The target is the phage gp6-like head-tail connector protein from Halopseudomonas xinjiangensis.

Target sequence: MLITIEAAKAHLQMDHNDADAEITQLATEASLLVLDYLKKPAIEWQDEAGLPINVPGPVSVAVKLVLGEIFKNREAAADPLSLSVVRLLDRLREPTFA

Starting binder sequence: SGFIERLIRRLYERMGEDPQYADIFDEFAEVLREAAEYLSDQELELFYDLFEYVYERYRDDEEKMRALAQEIIDEVRASAERARNQ

This is the structural model for those sequences.
Amino acid sequence: MLITIEAAKAHLQMDHNDADAEITQLATEASLLVLDYLKKPAIEWQDEAGLPINVPGPVSVAVKLVLGEIFKNREAAADPLSLSVVRLLDRLREPTFA
Amino acid sequence: SGFIERLIRRLYERMGEDPQYADIFDEFAEVLREAAEYLSDQELELFYDLFEYVYERYRDDEEKMRALAQEIIDEVRASAERARNQ
């Protein structure tokens, strides 16, 4: 996971513990989607325990936004890389320096 | 004018005609200016791109748009604070 369970729950406005296992699974999936899209290994931003370390702020936001999309679509979505998710990730891949 | 001022101009050119969200556009611009002392131009532009994505995706869902925009604003502040203390 590239974000903590606390950050994931805060993003989803989850104020109870009943879905922590599902949220952990979805946040891990969101993190893996971002890593795969960026062509980055998990060890770049995770310690040996699998906790997030030195995650850039924009990457942290991207994982949260991906988590929100897959959480919203978990009953209806067939593809975790929906058009919304792909469009989001495309903004992270392109250098934009002038 | 530098990079940050060009980025702020882009924000208002692309989103600024929407008065529904003028307050949060102003807050985002303010936090980007404050963060520019500590964050790289690349980081600032990535945060801008994420904010623009949220606006384009969620502009018709005010509660969601404001919540997500605020999360971006909060992360800009947190990122700047981490950079300032390192």
């Amino acid at each position: 996971m590239l974000i903590t369970i606390e950050a994931a729950k805060a993003h989803l406005q989850m104020d109870h513990n009943d879905a922590d296992a599902e949220i952990t699974q979805l946040a891990t999936e969101a993190s893996l989607l971002v890593l795969d899209y960026l062509k980055k290994p998990a060890i770049e931003w995770q310690d040996e325990a699998g906790l997030p370390i030195n995650v850039p702020g924009p990457v942290s936001v991207a994982v949260k936004l991906v988590l929100g999309e897959i959480f919203k679509n978990r009953e209806a979505a067939a593809d975790p890389l929906s058009l919304s998710v792909v469009r989001l990730l495309d903004r992270l891949r392109e250098p934009t320096f002038a | 004018s530098g990079f940050i001022e060009r980025l702020i101009r882009r924000l208002y050119e692309r989103m600024g005609e929407d008065p529904q969200y003028a307050d949060i556009f102003d807050e985002f611009a303010e936090v980007l200016r404050e963060a520019a002392e500590y964050l790289s131009d690349q980081e600032l532009e990535l945060f801008y791109d994420l904010f623009e994505y949220v606006y384009e995706r969620y502009r018709d869902d005010e509660e969601k748009m404001r919540a997500l925009a605020q999360e971006i604003i909060d992360e800009v502040r947190a990122s700047a604070e981490r950079a300032r203390n390192q």

All structures and binding effects here are computed estimates that await experimental confirmation.

Q: Is the binder predicted to be worse after Asp41→Tyr, Tyr53→Thr and Arg57→Glu?

A: Yes, worse, with no reliable placement. In the binder's third helix, Tyr53 lay against target Leu88 and Arg91, while Arg57 paired with target Glu69 and hydrogen-bonded to Ser84. Binder Asp41 had no steady contact. Losing the ring or reversing the charge could be responsible.

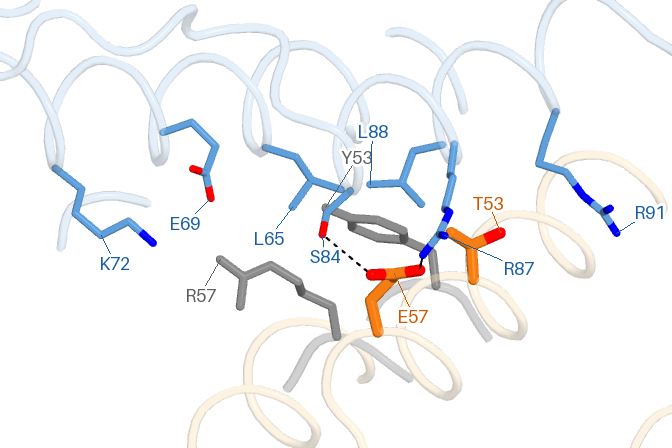
Tyr53→Thr and Arg57→Glu near target Glu69, Leu88 and Arg91, with old side chains gray, new ones orange and target residues blue. In every panel, a dashed line is a polar contact in that particular model; the text counts only contacts that most of the models share.

Q: Do Glu52→Arg, Tyr53→Lys and Leu68→Met improve predicted binding over the best design so far?

A: No, it declines sharply, and the docking becomes uncertain. Binder Glu52 formed a salt bridge with target Arg91, which two new positive charges may repel. Binder Leu68, in the fourth helix, touched target Leu65; its share is unknown.

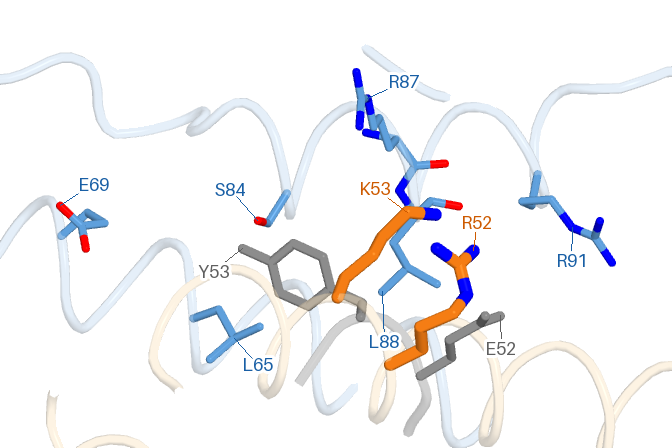
Tyr53→Lys and Glu52→Arg near target Leu88 and Arg91.

Q: Is the Asp49→Gly candidate a better binder in the model?

A: Yes, far better, and it is carried forward. The aspartate rested against target Arg91. Glycine hardly reaches it, while binder Tyr53 gains contact with target Arg87. Removing the side chain may let the third helix settle more snugly.

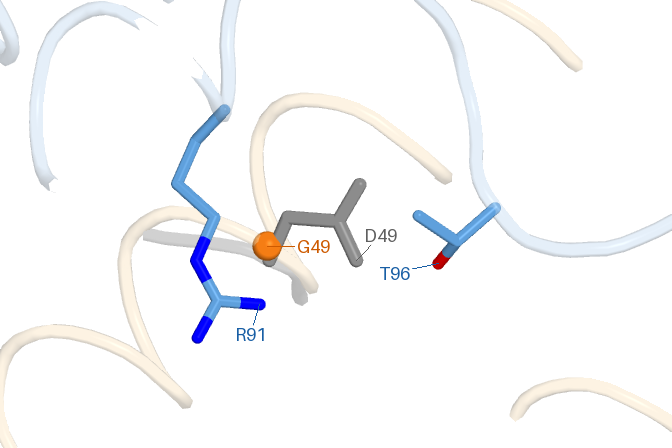
Asp49→Gly beside target Arg91 and Thr96.

Q: Are Phe47→Lys, Glu52→Trp and Tyr53→Ala tolerated without loss of predicted affinity?

A: No, it falls steeply, leaving no dependable pose. Binder Phe47 covered target Gly57 and Pro58, Glu52 paired with target Arg91, and Tyr53 reached target Leu65, Glu69, Ser84, Arg87 and Leu88. Removing two rings and a salt bridge together probably strips away too much.

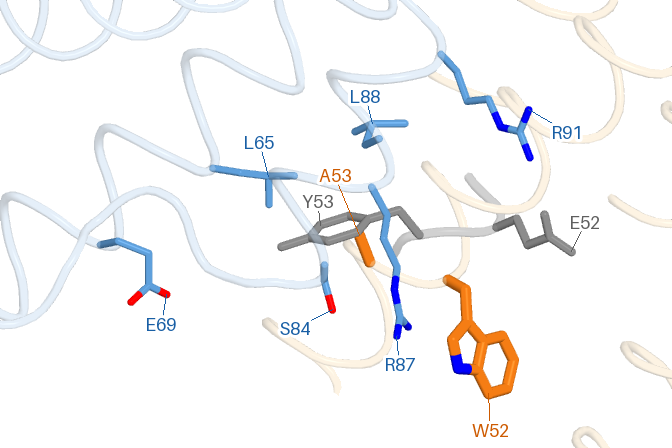
Tyr53→Ala and Glu52→Trp near target Leu65, Leu88 and Arg91.

Q: Is binding expected to be worse after Glu45→Lys?

A: No, about the same, and the change is not kept. Glutamate grazes target Thr96 and lysine grazes Pro95, so charge seems unimportant at this edge. A new contact between binder Leu50 and target Ala62 brings no evident benefit.

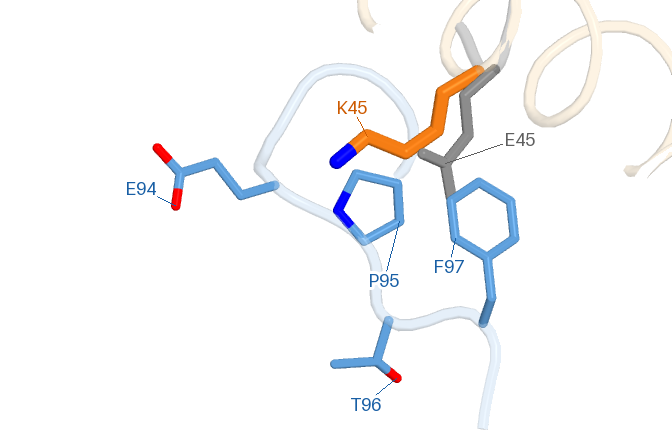
Glu45→Lys beside target Pro95 and Thr96.

Q: Compared with the best design so far, does Glu75→Ser improve modelled binding?

A: No, it declines. From the binder's fourth helix, glutamate lies across target Gly57 and Val61, which serine scarcely reaches. The longer side chain's carbon stretch probably helps cover this nonpolar spot.

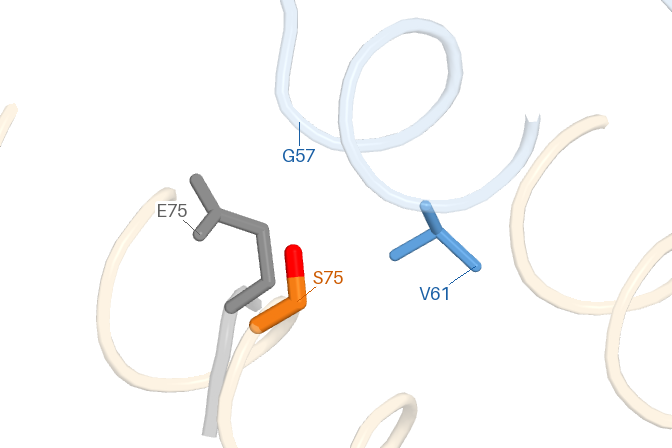
Glu75→Ser beside target Gly57 and Val61.

Q: Is the candidate with Gln42→Arg, Glu43→His and Leu46→Gln predicted to be the better binder?

A: Yes, and all three are kept. Binder Gln46 retains leucine's contacts with target Pro58 and Leu92, and adds a hydrogen bond to the Leu92 backbone, which leucine's side chain cannot make. Binder Arg42 bonds to that backbone too, His43 meets target Pro58 more fully, and Leu50 gains target Arg91. The credit cannot be divided.

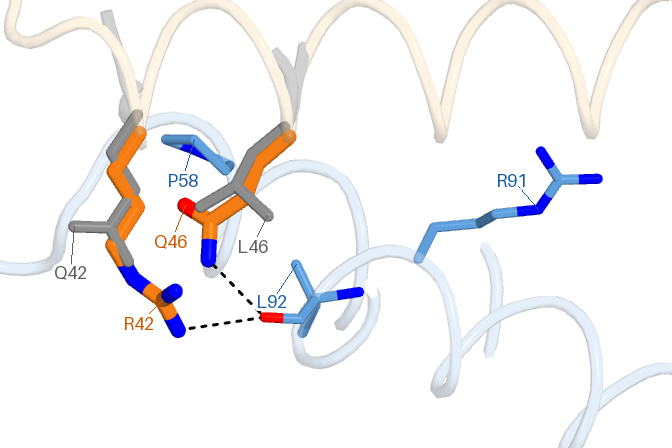
Leu46→Gln and Gln42→Arg near target Pro58 and Leu92.

Q: Does predicted affinity hold up under Gln46→Val, Gly49→Ser and Leu68→Tyr?

A: No, it drops. Binder Val46 touches target Pro58 and Phe97, but both hydrogen bonds to the target's Leu92 backbone vanish, as do first-helix contacts with Phe97. Binder Ser49 keeps glycine's backbone bond to target Arg91 and leans against that residue, while Tyr68 adds target His11. These gains apparently fail to compensate.

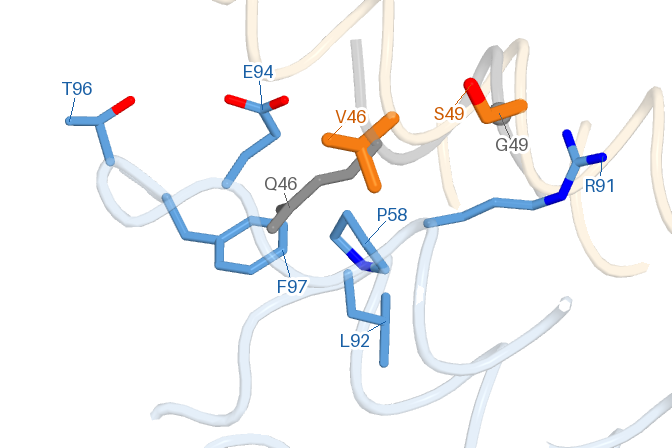
Gln46→Val and Gly49→Ser near target Pro58, Arg91 and Leu92.

Q: Is the binder computed to be worse after Asp41→Glu, Glu52→Asp and Ile72→Met?

A: No, better, making this the best design so far. Binder Asp52 keeps the salt bridge to target Arg91 and also nestles against it. Binder Met72 touches target Val61 as isoleucine did, and Glu41 has no steady partner. Binder Arg42 trades its backbone bond for a salt bridge with target Glu94. The charge pairs may outweigh lost first-helix contacts with target Phe97.

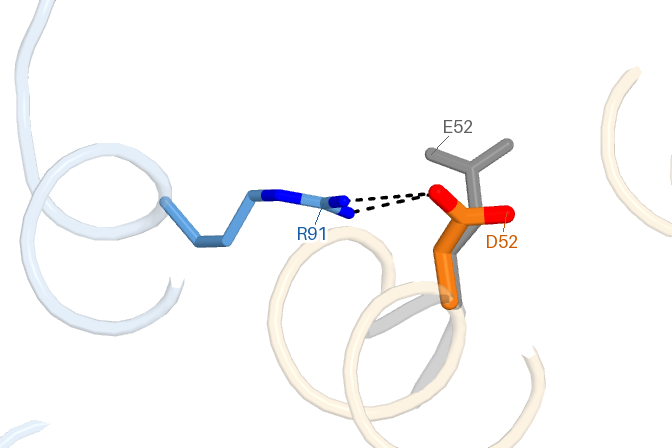
Glu52→Asp beside target Arg91.

Q: Do Leu50→Gln, Glu71→Ala and Glu75→Tyr improve predicted binding?

A: No, it declines greatly, and no convincing complex emerges. Binder Leu50 sat among target Pro58, Val61, Arg91 and Leu92, a largely nonpolar setting that likely disfavors an amide. Alanine also cannot make binder Glu71's hydrogen bond to target His11, and tyrosine may crowd target Gly57 and Val61.

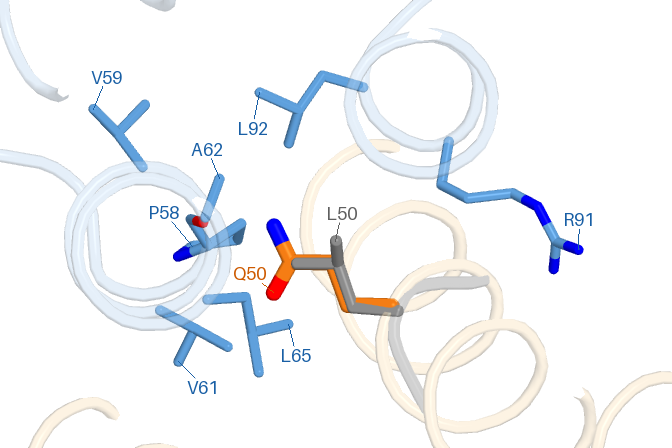
Leu50→Gln, laid onto the earlier design's pose, among target Pro58, Val61 and Leu92.

Q: Would Arg57→Tyr, Leu68→Gln and Glu75→Thr be expected to give a better binder?

A: No, a far poorer one, whose position is uncertain. Tyrosine cannot form the salt bridge with target Glu69, and threonine, like serine, may be too short to cover target Gly57 and Val61. The effect of glutamine beside target Leu65 is unresolved.

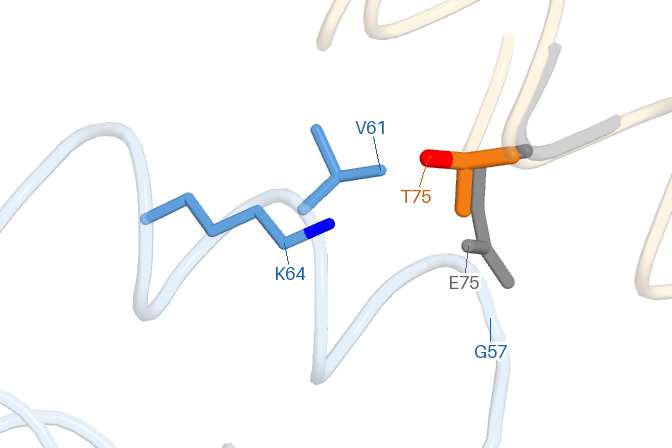
Glu75→Thr, laid onto the earlier design's pose, near target Gly57, Val61 and Lys64.

Q: Is Arg6→Asn tolerated without loss of modelled affinity?

A: Yes, affinity is essentially unchanged, though the change is not adopted. Neither side chain makes steady target contact from this spot in the binder's first helix.

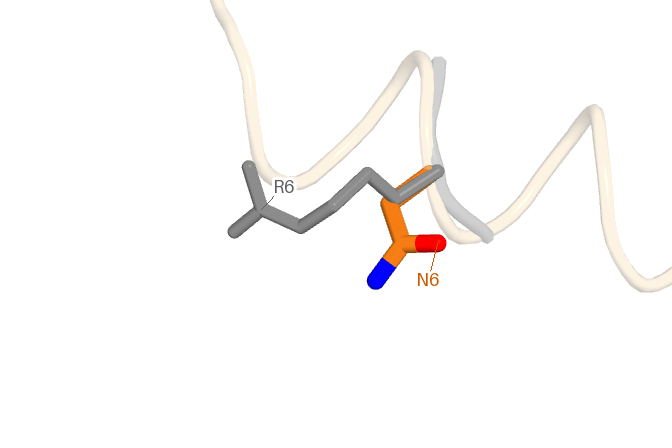
Arg6→Asn, with no target residue close enough to draw.

Q: Is predicted binding worse after Glu5→Pro, Ala22→Gly and Leu68→Asp?

A: No, it is better, and all three are carried forward. Binder positions 5 and 22, in the first and second helices, make no steady target contact before or after. Binder Asp68 touches target Leu65 as leucine did. The contacts do not explain the gain.

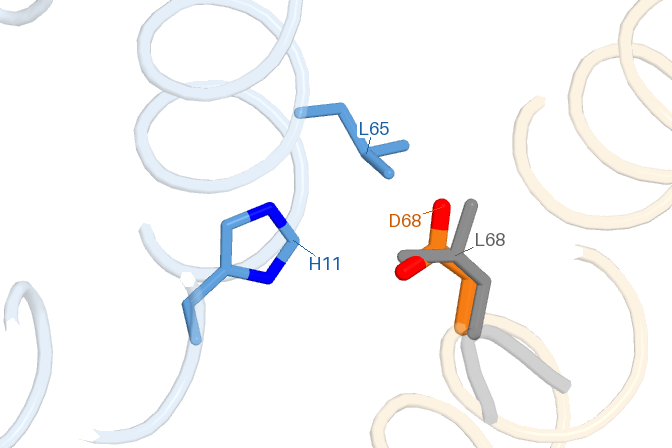
Leu68→Asp near target His11 and Leu65.

Q: Against the best design so far, do His43→Glu, Gln46→Leu and Asp52→Glu improve computed binding?

A: No, it declines. Binder Glu43 only brushes target Pro58, Leu46 loses target Leu92, and Glu52 keeps its salt bridge to target Arg91 but not the close fit. The binder's Arg42 bridge to target Glu94 and its Gly49 and Leu50 contacts with target Arg91 also disappear, suggesting these interactions support one another.

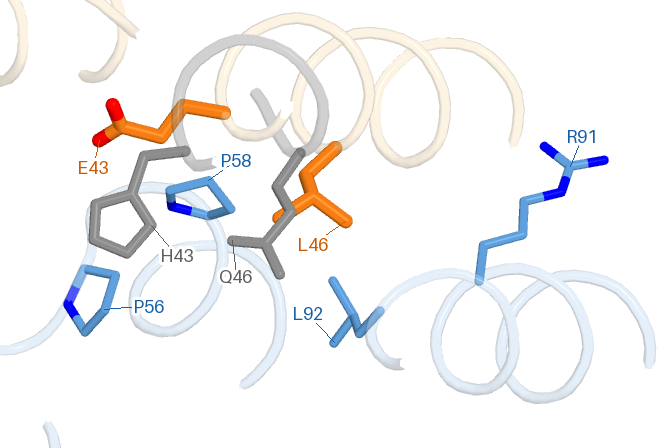
Gln46→Leu and His43→Glu near target Pro58 and Leu92.

Q: Is the candidate with Arg57→His, Tyr58→Phe and Glu75→Met a better binder by prediction?

A: No, it is much poorer and cannot be placed reliably. Binder Arg57 and Tyr58 both held target Glu69. Histidine is shorter and mostly neutral, and phenylalanine lacks the hydroxyl, so both links are probably lost. Methionine's effect beside target Val61 cannot be separated out.

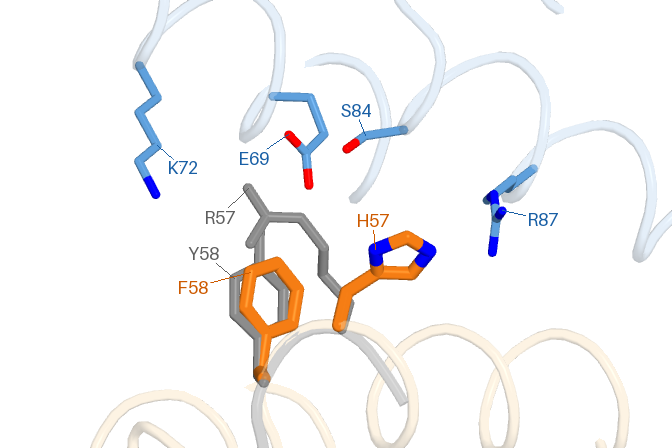
Arg57→His and Tyr58→Phe, laid onto the earlier design's pose, near target Glu69 and Ser84.

Q: Is predicted affinity preserved with His43→Glu, Gln46→Asp and Arg57→Glu?

A: No, it falls. Binder Glu43 again slips from target Pro58, and Asp46 lacks the hydrogen bond to target Leu92's backbone. Binder Glu57 keeps target Ser84 and swaps Glu69 for a salt bridge with Arg87. That apparently cannot offset the losses, which include binder Tyr53's bond to target Glu69 and binder Arg42's to target Glu94.

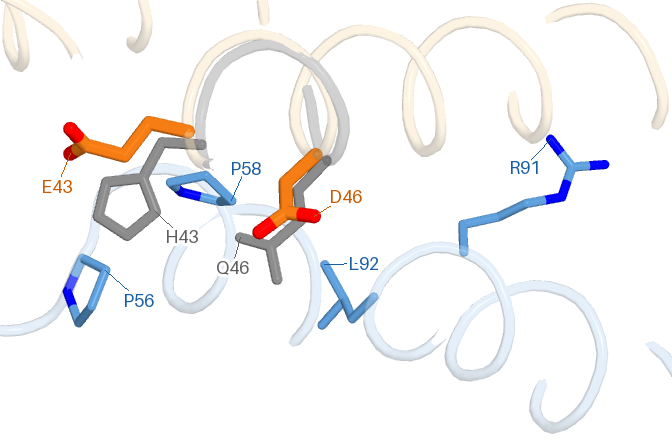
Gln46→Asp and His43→Glu near target Pro58 and Leu92.

The best design overall is the candidate that introduced Glu5→Pro, Ala22→Gly and Leu68→Asp. It has a confidently modelled interface and is predicted to bind far better than the start.

Final sequence: SGFIPRLIRRLYERMGEDPQYGDIFDEFAEVLREAAEYLSERHLEQFYGLFDYVYERYRDDEEKMRADAQEMIDEVRASAERARNQ

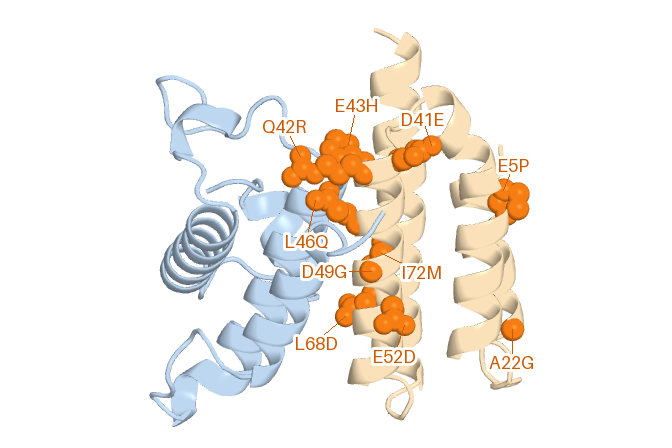
The final complex, target pale blue and binder pale orange, with side chains that differ from the start as orange spheres.

The predictions favor an interface carried by the binder's third helix, supported by its fourth. Nonpolar Phe47, Leu50, Val54 and Met72 cover the target's Gly57, Pro58, Val61 and Leu65, and Tyr53 spans target Glu69, Leu88 and Arg91. Single changes support glycine over aspartate at binder position 49, and long glutamate over serine at 75.

The polar preferences rest on grouped changes. They favor binder Gln46 for the target's Leu92 backbone, His43 against target Pro58, Arg42 opposite target Glu94, acidic residues at 52 and 56 beside target Arg91, and Arg57 with Tyr58 at target Glu69. Binder positions 6 and 45 appear permissive. The predictions argue against losing the rings at 47 and 53, making 50 polar, shortening 75, or placing positive charge at 52 and 53.